# Mutating a minibinder against a DUF6228 family protein

The target was a DUF6228 family protein from Variovorax paradoxus, or possibly one domain of it. The binding site lay mostly on loops and mixed charged side chains with a few hydrophobic ones. The binder was a helical miniprotein of 75 residues.

Target sequence: MGEFVVTSEREAKLRFHSRRYQRQGSLVSYDVTLEGHRFSATARVGNSELGTSPVVLFNQMVAEPSGWEGEKSWAALDGEMSMAATTDSLGHVNLEVNLDPRDGPPEWYVRLTMVLEVGSLEQLAAKAGAFFGQQEVRP

Starting binder sequence: DPLIEEIIRYLEIARREYRRRPSRYVELLIEALEEAVEEYNELSRSGRMTRKPRDRLEYKFEVLKKNVEEVLRND

Predicted complex (target, then binder):
């Protein structure tokens, strides 16, 4: 499984891809690409052992399928990516994705809001778990 | 500034724990806290300790602080 893709109904895409591993097989970093109408941005996101992966956010959302008050969120330890999720009464999840890369000038920021169906969250969480839980077997 | 004082305090706590009971996890915590100090100093020296970089550093520190506290609780 080479990538994990979250797609909204308006064809916006959030892609997690290009996993990088250290010598003993633990995930060190990955790339995240946000794609929209005539727009594409890619940032490298660290996978710190001291932090968490996006899987925690998807699992939190799946745990409350009838919705929640306020915002559920996740951020990379160094802040180069964050996500925030809110719900509405129609069974939608509004996922705000922020990319704020730390790898130096020029500085840029991207914010994109995607709409997801609550009914898709279990599959998304399973795919996220597969992507972030996979260890590389070295040749 | 209370932020840098707290970061340094937790760095010293982690270093003391490493001397008492070395572990890879505590070594990683020390390295991350050292990076946080370096980031603070660079932002301060450059005059770029504005709202967004400060918020990111505070978030990183809150995560590291909880990790240090959990190590101490499990000792």
């Amino acid at each position: 499984m080479g990538e994990f893709v979250v797609t909204s109904e308006r064809e916006a895409k959030l892609r997690f891809h290009s996993r990088r591993y250290q010598r003993q097989g633990s995930l060190v970093s990955y790339d995240v690409t946000l794609e929209g109408h005539r727009f594409s941005a890619t940032a490298r996101v660290g996978n710190s052992e001291l932090g968490t992966s996006p899987v925690v956010l998807f699992n939190q959302m799946v745990a409350e399928p009838s919705g929640w008050e306020g915002e559920k969120s996740w951020a990379a330890l160094d802040g180069e990516m964050s996500m925030a999720a809110t719900t509405d009464s129609l069974g939608h999840v509004n996922l705000e994705v922020n990319l704020d890369p730390r790898d130096g000038p020029p500085e840029w920021y991207v914010r994109l809001t995607m709409v997801l169906e609550v009914g898709s969250l279990e599959q998304l969480a399973a795919k996220a778990g597969a992507f972030f839980g996979q260890q590389e077997v070295r040749p | 500034d209370p932020l840098i004082e707290e970061i340094i305090r937790y760095l010293e706590i982690a270093r003391r724990e490493y001397r008492r009971r070395p572990s890879r996890y505590v070594e990683l915590l020390i390295e991350a806290l050292e990076e946080a100090v370096e980031e603070y100093n660079e932002l301060s020296r450059s005059g770029r300790m504005t709202r967004k970089p400060r918020d990111r550093l505070e978030y990183k520190f809150e995560v590291l602080k909880k990790n240090v506290e959990e190590v101490l609780r499990n000792d």

All structures and outcomes here came from a structural model, so they are plausible predictions that no experiment has checked.

At the start, the binder's second and third helices gathered around target Leu50 and Leu77, with the third also reaching target Ala75 on a strand. Salt bridges ran to target Glu49, Asp78, Asp100 and Arg102. Each variant was made from the best design so far, called the parent, and compared with it.

1. Introduced together into the parent, Y59F and N67Y produced a large loss in predicted binding. Binder Phe59 still lay against target Ala75 but lacked the hydroxyl that had let tyrosine hydrogen bond to its backbone. Binder Tyr67 likewise touched target Leu50 without the backbone hydrogen bond that asparagine had made, and binder Leu64 lost contact with Leu50. New contacts elsewhere did not compensate. The missing hydrogen bonds may have mattered, but neither mutation could be blamed alone.

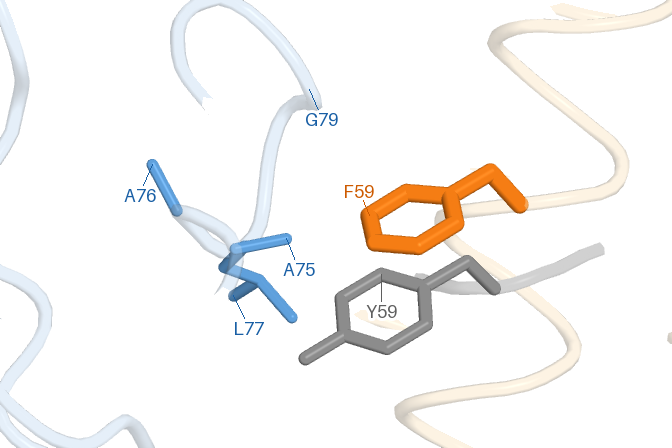
Y59F near target Ala75, Ala76, Leu77 and Gly79, with the old side chain in gray, the new one in orange and target residues in blue. Only one of the repeated predictions is pictured each time, with dashes for its possible hydrogen bonds; some don't hold up in repeat predictions, and the text doesn't count them.

2. Bearing T50I, the binder was predicted to bind less strongly. This position sat in a binder loop, where neither threonine nor isoleucine made steady contact with the target. The contacts did not explain the loss.

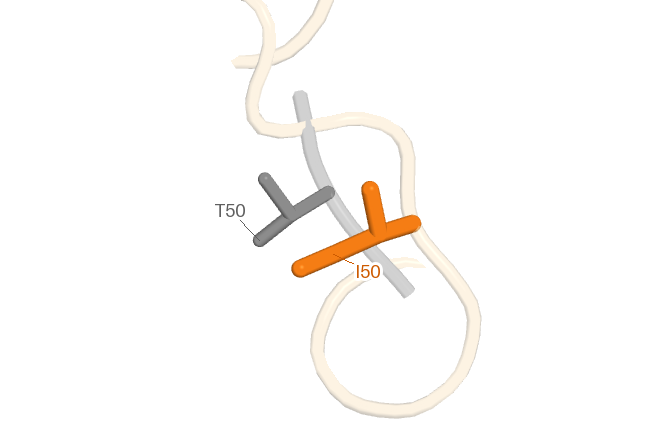
T50I, with no target residue close enough to be drawn.

3. With Y25P and L64Q, modelled binding was far looser. Binder Tyr25 and Leu64 had both rested against target Leu50, from the second and third helices respectively, and the variant could not be placed reliably on the target. Proline can disturb a helix and glutamine brings a polar group to a greasy patch, so either could have been responsible.

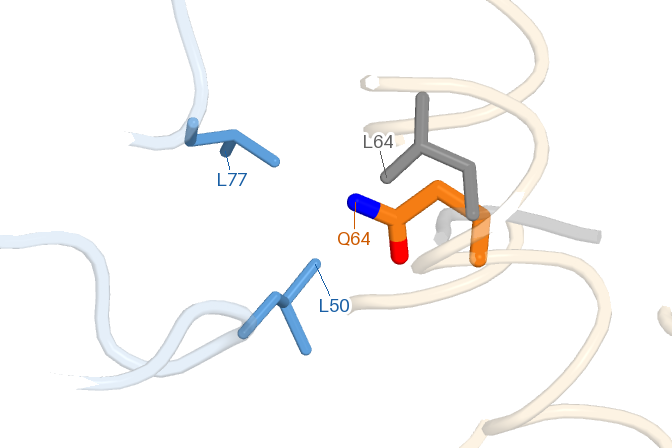
L64Q beside target Leu50 and Leu77.

4. The K52R variant kept about the same predicted affinity. On the binder's third helix, arginine preserved lysine's salt bridge with target Asp100 and also leaned against target Tyr109. Either positive side chain seemed to serve, and the parent stayed as it was.

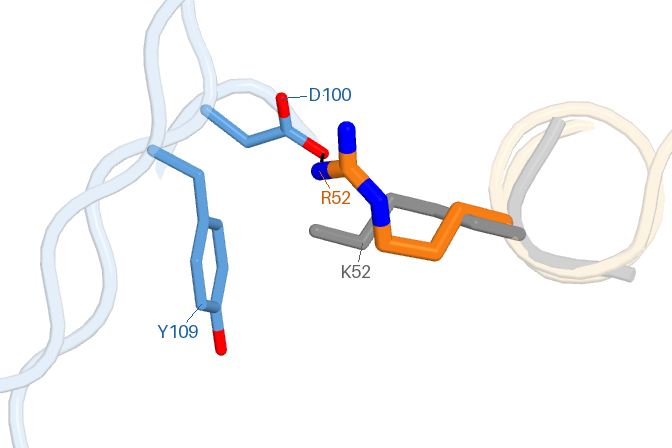
K52R with target Asp100 and Tyr109.

5. For R56Y, computed binding deteriorated. Binder Arg56, on the third helix, had lain against target Gly79 and Arg102 and formed a salt bridge with target Asp100. Tyrosine touched Asp100 and Arg102 and offered Asp100 a hydrogen bond. That neutral bond was apparently a poor substitute for the charge pair, even though the change removed a positive charge from beside Arg102.

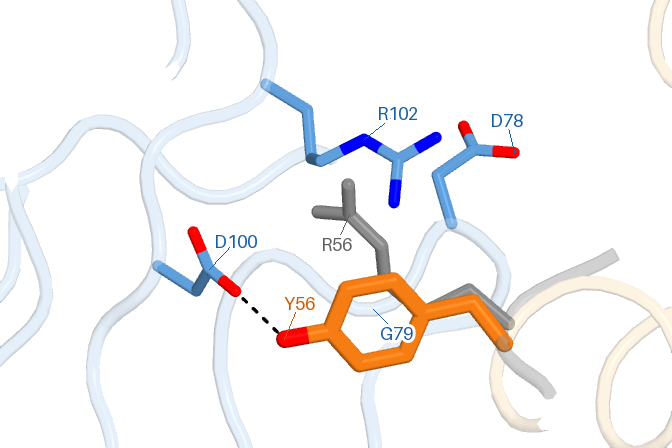
R56Y among target Asp78, Gly79, Asp100 and Arg102.

6. Putting R24L and R56H into the parent caused a large drop in predicted binding. Binder Leu24 made no lasting contact where arginine had paired with target Glu49, and binder Leu28 lost touch with Glu49 too. Binder His56 settled against target Asp78 and Gly79 with no bridge to Asp100. Losing salt bridges on both helices probably hurt, though their shares could not be separated.

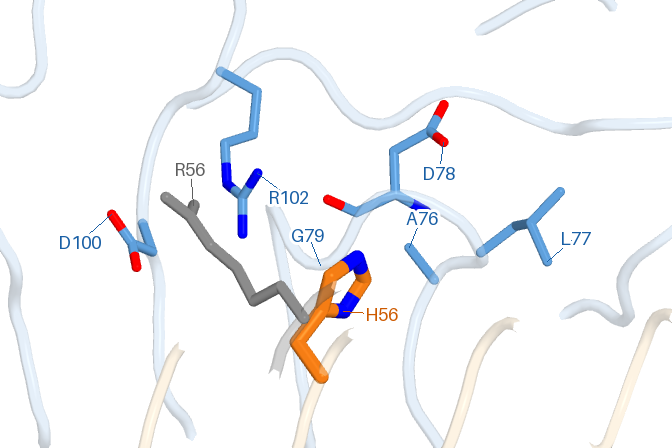
R56H near target Ala76, Leu77, Asp78, Gly79, Asp100 and Arg102.

7. Carrying L29A and R56E, the binder was expected to bind much less strongly, and no dependable complex emerged. Alanine shortened a second-helix side chain that had reached target Leu50, while glutamate put a negative charge where arginine had paired with target Asp100. Lost hydrophobic contact and charge repulsion were both plausible causes.

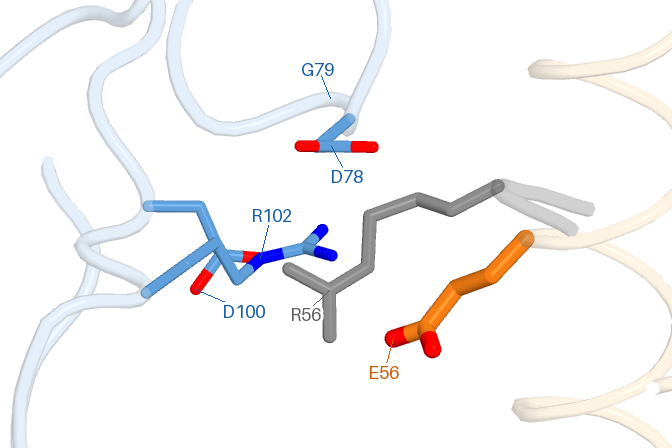
R56E with target Asp78, Gly79, Asp100 and Arg102.

8. With K52R and N67H, the binder was predicted to bind more tightly, and this variant became the parent. Binder Arg52 again paired with target Asp100 and touched Tyr109, and binder Arg56 drew against Asp100. On the third helix, binder His67 kept asparagine's hydrogen bond to the backbone of target Leu50 and added close contact with that residue. Since K52R alone had changed little, the gain probably came from histidine, whose ring can both hydrogen bond and cover a surface, or from the two mutations acting together.

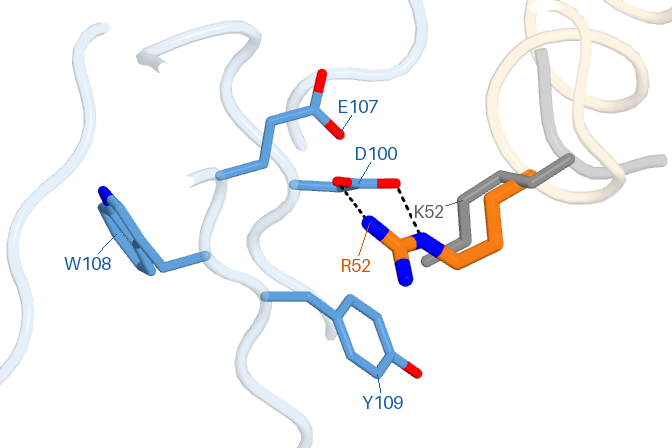
K52R near target Asp100, Glu107, Trp108 and Tyr109.

9. The variant with Y59G and H67L lost a great deal of predicted affinity, and its position on the target became uncertain. Glycine removed the binder ring that had covered target Ala75, and it also tends to weaken helices. Leucine could not make histidine's hydrogen bond to the backbone of target Leu50. Either change might account for the result.

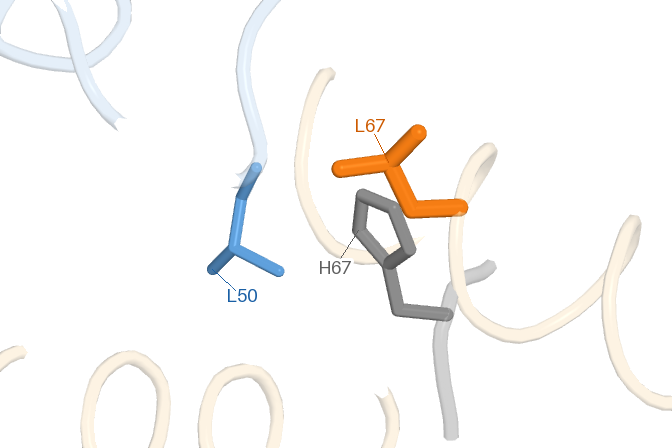
H67L beside target Leu50.

10. For E39K, modelled binding held roughly steady, and the parent was retained. Binder Glu39, on the second helix, had formed a salt bridge with target Arg102, whereas lysine found no steady partner. Binder Lys60 gained contact with target Asp78. Since even a charge reversal was tolerated, the original bridge seemed to contribute little.

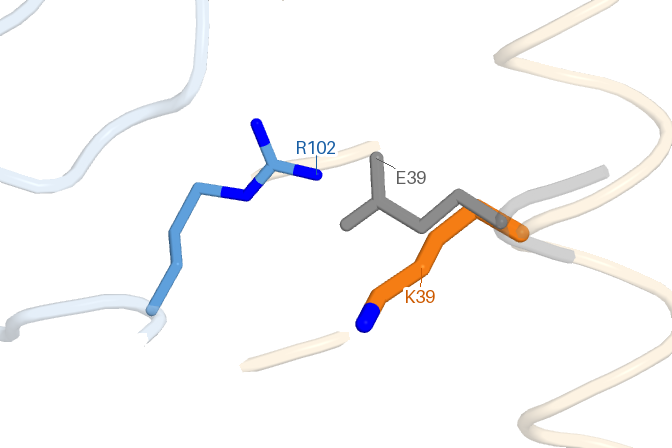
E39K and target Arg102.

11. Added to the parent, L28D and K60E produced a steep loss in computed binding and left no convincing bound arrangement. Binder Leu28 had nestled against target Glu49 and Leu50, while binder Lys60 had lain along target Leu77 and paired with Asp78. Each mutation put an acid near a target acid, so repulsion at either place was a reasonable guess.

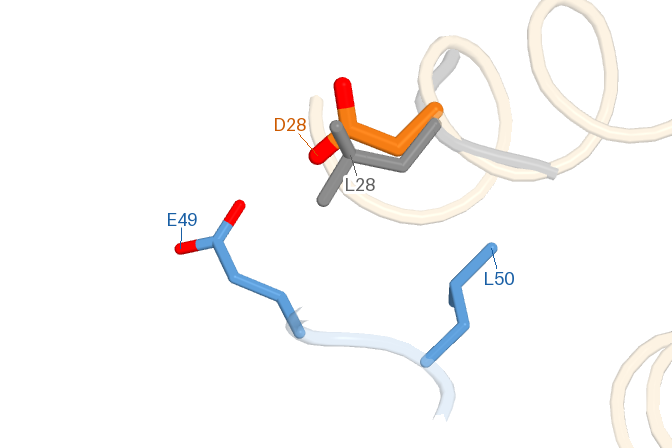
L28D near target Glu49 and Leu50, with the variant laid onto the earlier design's pose.

12. Bearing K60R, the binder was predicted to bind far less strongly, and the model could not settle on a placement. The positive charge survived, so charge alone was evidently not enough at this third-helix position. Lysine's slender chain may have fitted along target Leu77 and up to Asp78 in a way that arginine's broad tip could not.

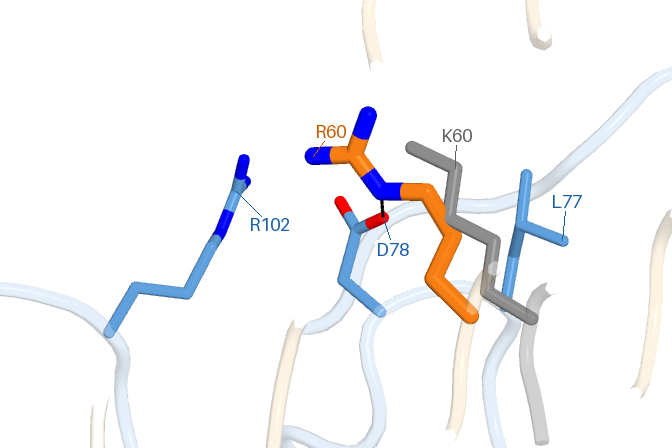
K60R with target Leu77, Asp78 and Arg102.

13. With R56L, predicted binding was looser. Leucine only grazed target Gly79, Asp100 and Arg102, and the salt bridge with Asp100 was gone. Binder Arg52 also ended up near the like charge of target Arg111. Together with the tyrosine result, this suggested that binder position 56 needed both length and a positive charge.

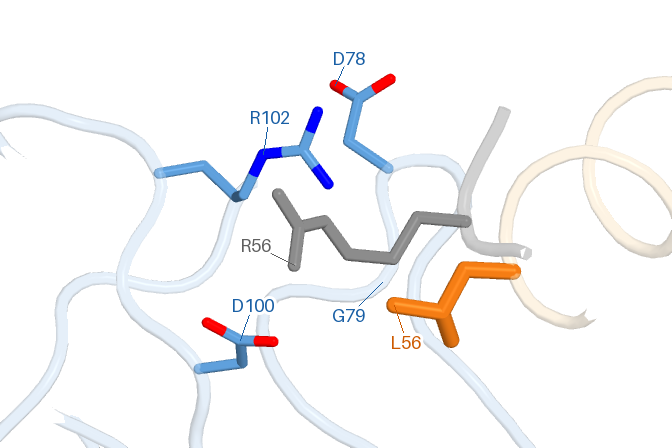
R56L among target Asp78, Gly79, Asp100 and Arg102.

14. The variant combining R48H and K60R lost much of its expected affinity. In the binder loop, histidine gave up the salt bridge that Arg48 had made with target Glu107. Binder Arg60 did reach target Leu77 and Asp78 this time, but it also sat close to target Arg102, hinting at repulsion. K60R had been very costly alone, so the effect of R48H remained unclear.

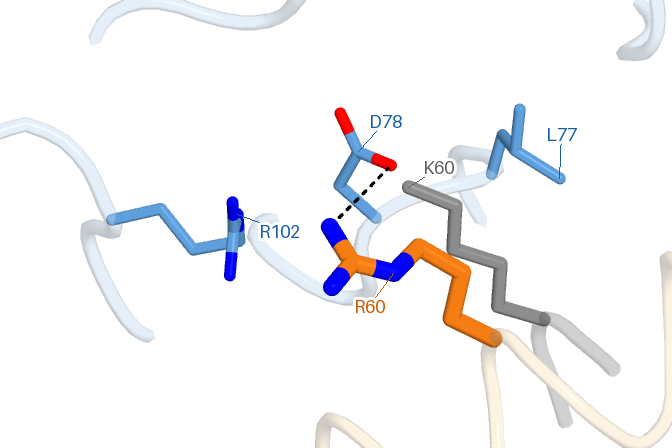
K60R near target Leu77, Asp78 and Arg102.

15. For R52E with K60F, computed binding deteriorated sharply, and no trustworthy complex was found. Binder Glu52 put a negative charge where arginine had met target Asp100. Binder Phe60 might have suited target Leu77, but it could not form a salt bridge with Asp78. Both changes probably worked against this acidic surface.

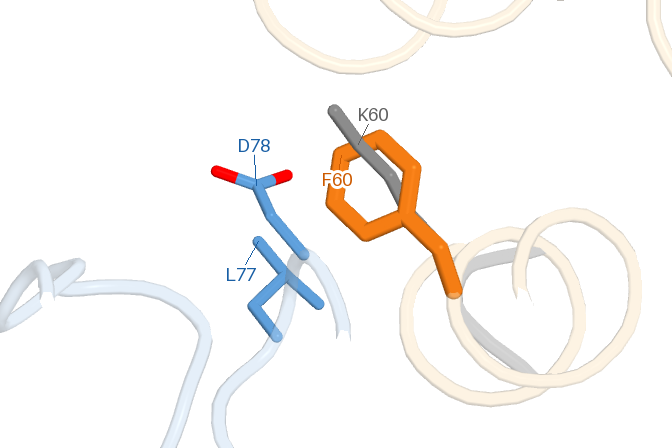
K60F near target Leu77 and Asp78, with the variant laid onto the earlier design's pose.

16. Introduced into the parent, L29W produced a large loss in predicted binding. Tryptophan touched target Leu50 just as the binder's leucine had, so the contacts alone did not explain the drop. The large ring may have been hard to accommodate among the other binder side chains around Leu50.

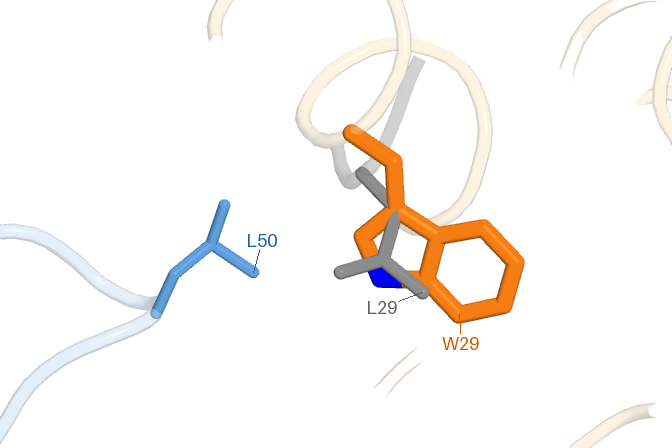
L29W beside target Leu50.

17. Carrying L28M, the binder was predicted to bind with about the same strength, and the mutation was not kept. Methionine stayed against target Glu49 but lost leucine's contact with target Leu50. This second-helix position seemed to tolerate another nonpolar side chain of similar size.

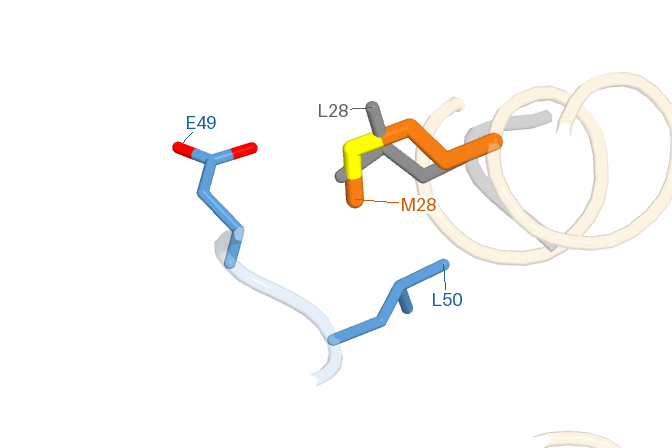
L28M with target Glu49 and Leu50.

18. With L29Y, modelled binding was much looser. The new tyrosine still touched target Leu50, but binder Tyr25 no longer did. As with tryptophan, an aromatic ring at binder position 29 may have crowded a cluster that leucine fitted well.

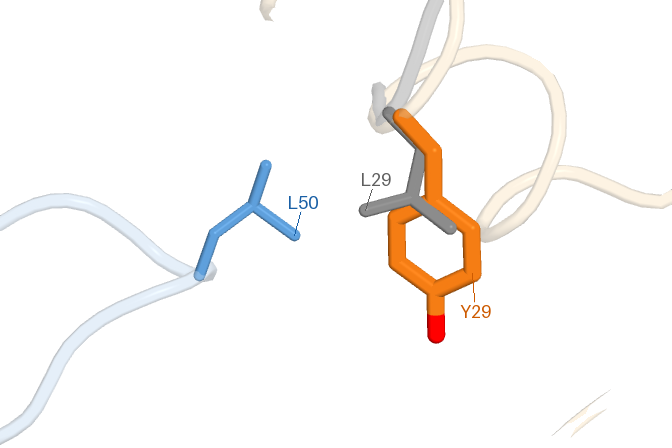
L29Y beside target Leu50.

19. The P53K variant gained predicted affinity and was carried forward. Binder Pro53, early in the third helix, had made no steady target contact, while lysine reached out to form a salt bridge with target Glu107. Binder Arg56 also gained a hydrogen bond to the backbone of target Asp100. These additions seemingly outweighed a new like-charge approach between binder Glu35 and target Asp78.

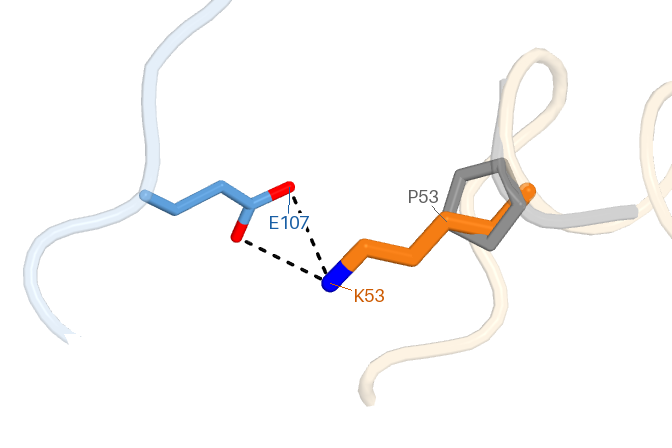
P53K and target Glu107.

This last variant was the best overall. It carried K52R, P53K and N67H, had a confidently modelled interface, and was predicted to bind far better than the starting design.

Final binder sequence: DPLIEEIIRYLEIARREYRRRPSRYVELLIEALEEAVEEYNELSRSGRMTRRKRDRLEYKFEVLKKHVEEVLRND

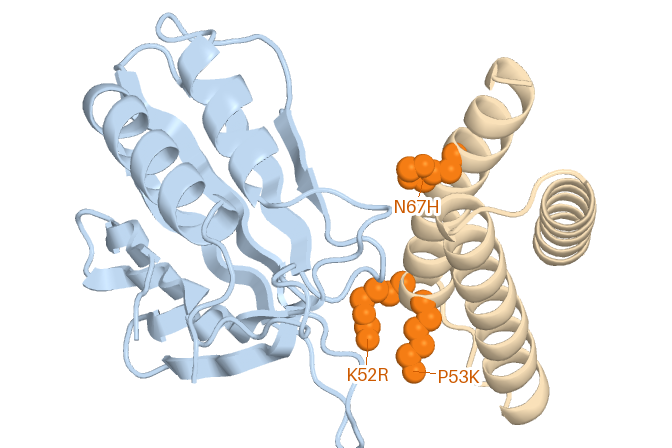
The whole final complex, with the target in pale blue, the binder in pale orange and the side chains that differ from the start as orange spheres.

So what did this target want? The predictions favored a close-fitting hydrophobic cluster around target Leu50 and Leu77, supplied by binder Tyr25, Leu28, Leu29, Val63 and Leu64. Position 28 accepted methionine, but position 29 preferred leucine to aromatic bulk. Alongside the cluster, the best design had binder His67 hydrogen bonding to the backbone of target Leu50 and binder Tyr59 covering target Ala75, although both positions were changed only in paired mutations.

The predictions also favored positive side chains along the binder's third helix, facing the target's acidic loops: lysine or arginine at 52 and arginine at 56 for Asp100, lysine at 53 for Glu107, and specifically lysine at 60 for Asp78. Binder Arg24 paired with target Glu49 but was never tested alone, while the bridge from binder Glu39 looked dispensable. The changes to avoid were neutral replacements at 56, arginine at 60, large rings at 29 and isoleucine at binder position 50. On the weaker evidence of paired mutations, the predictions also argued against acids facing the target's acids, and against proline or glycine at the helical contact positions.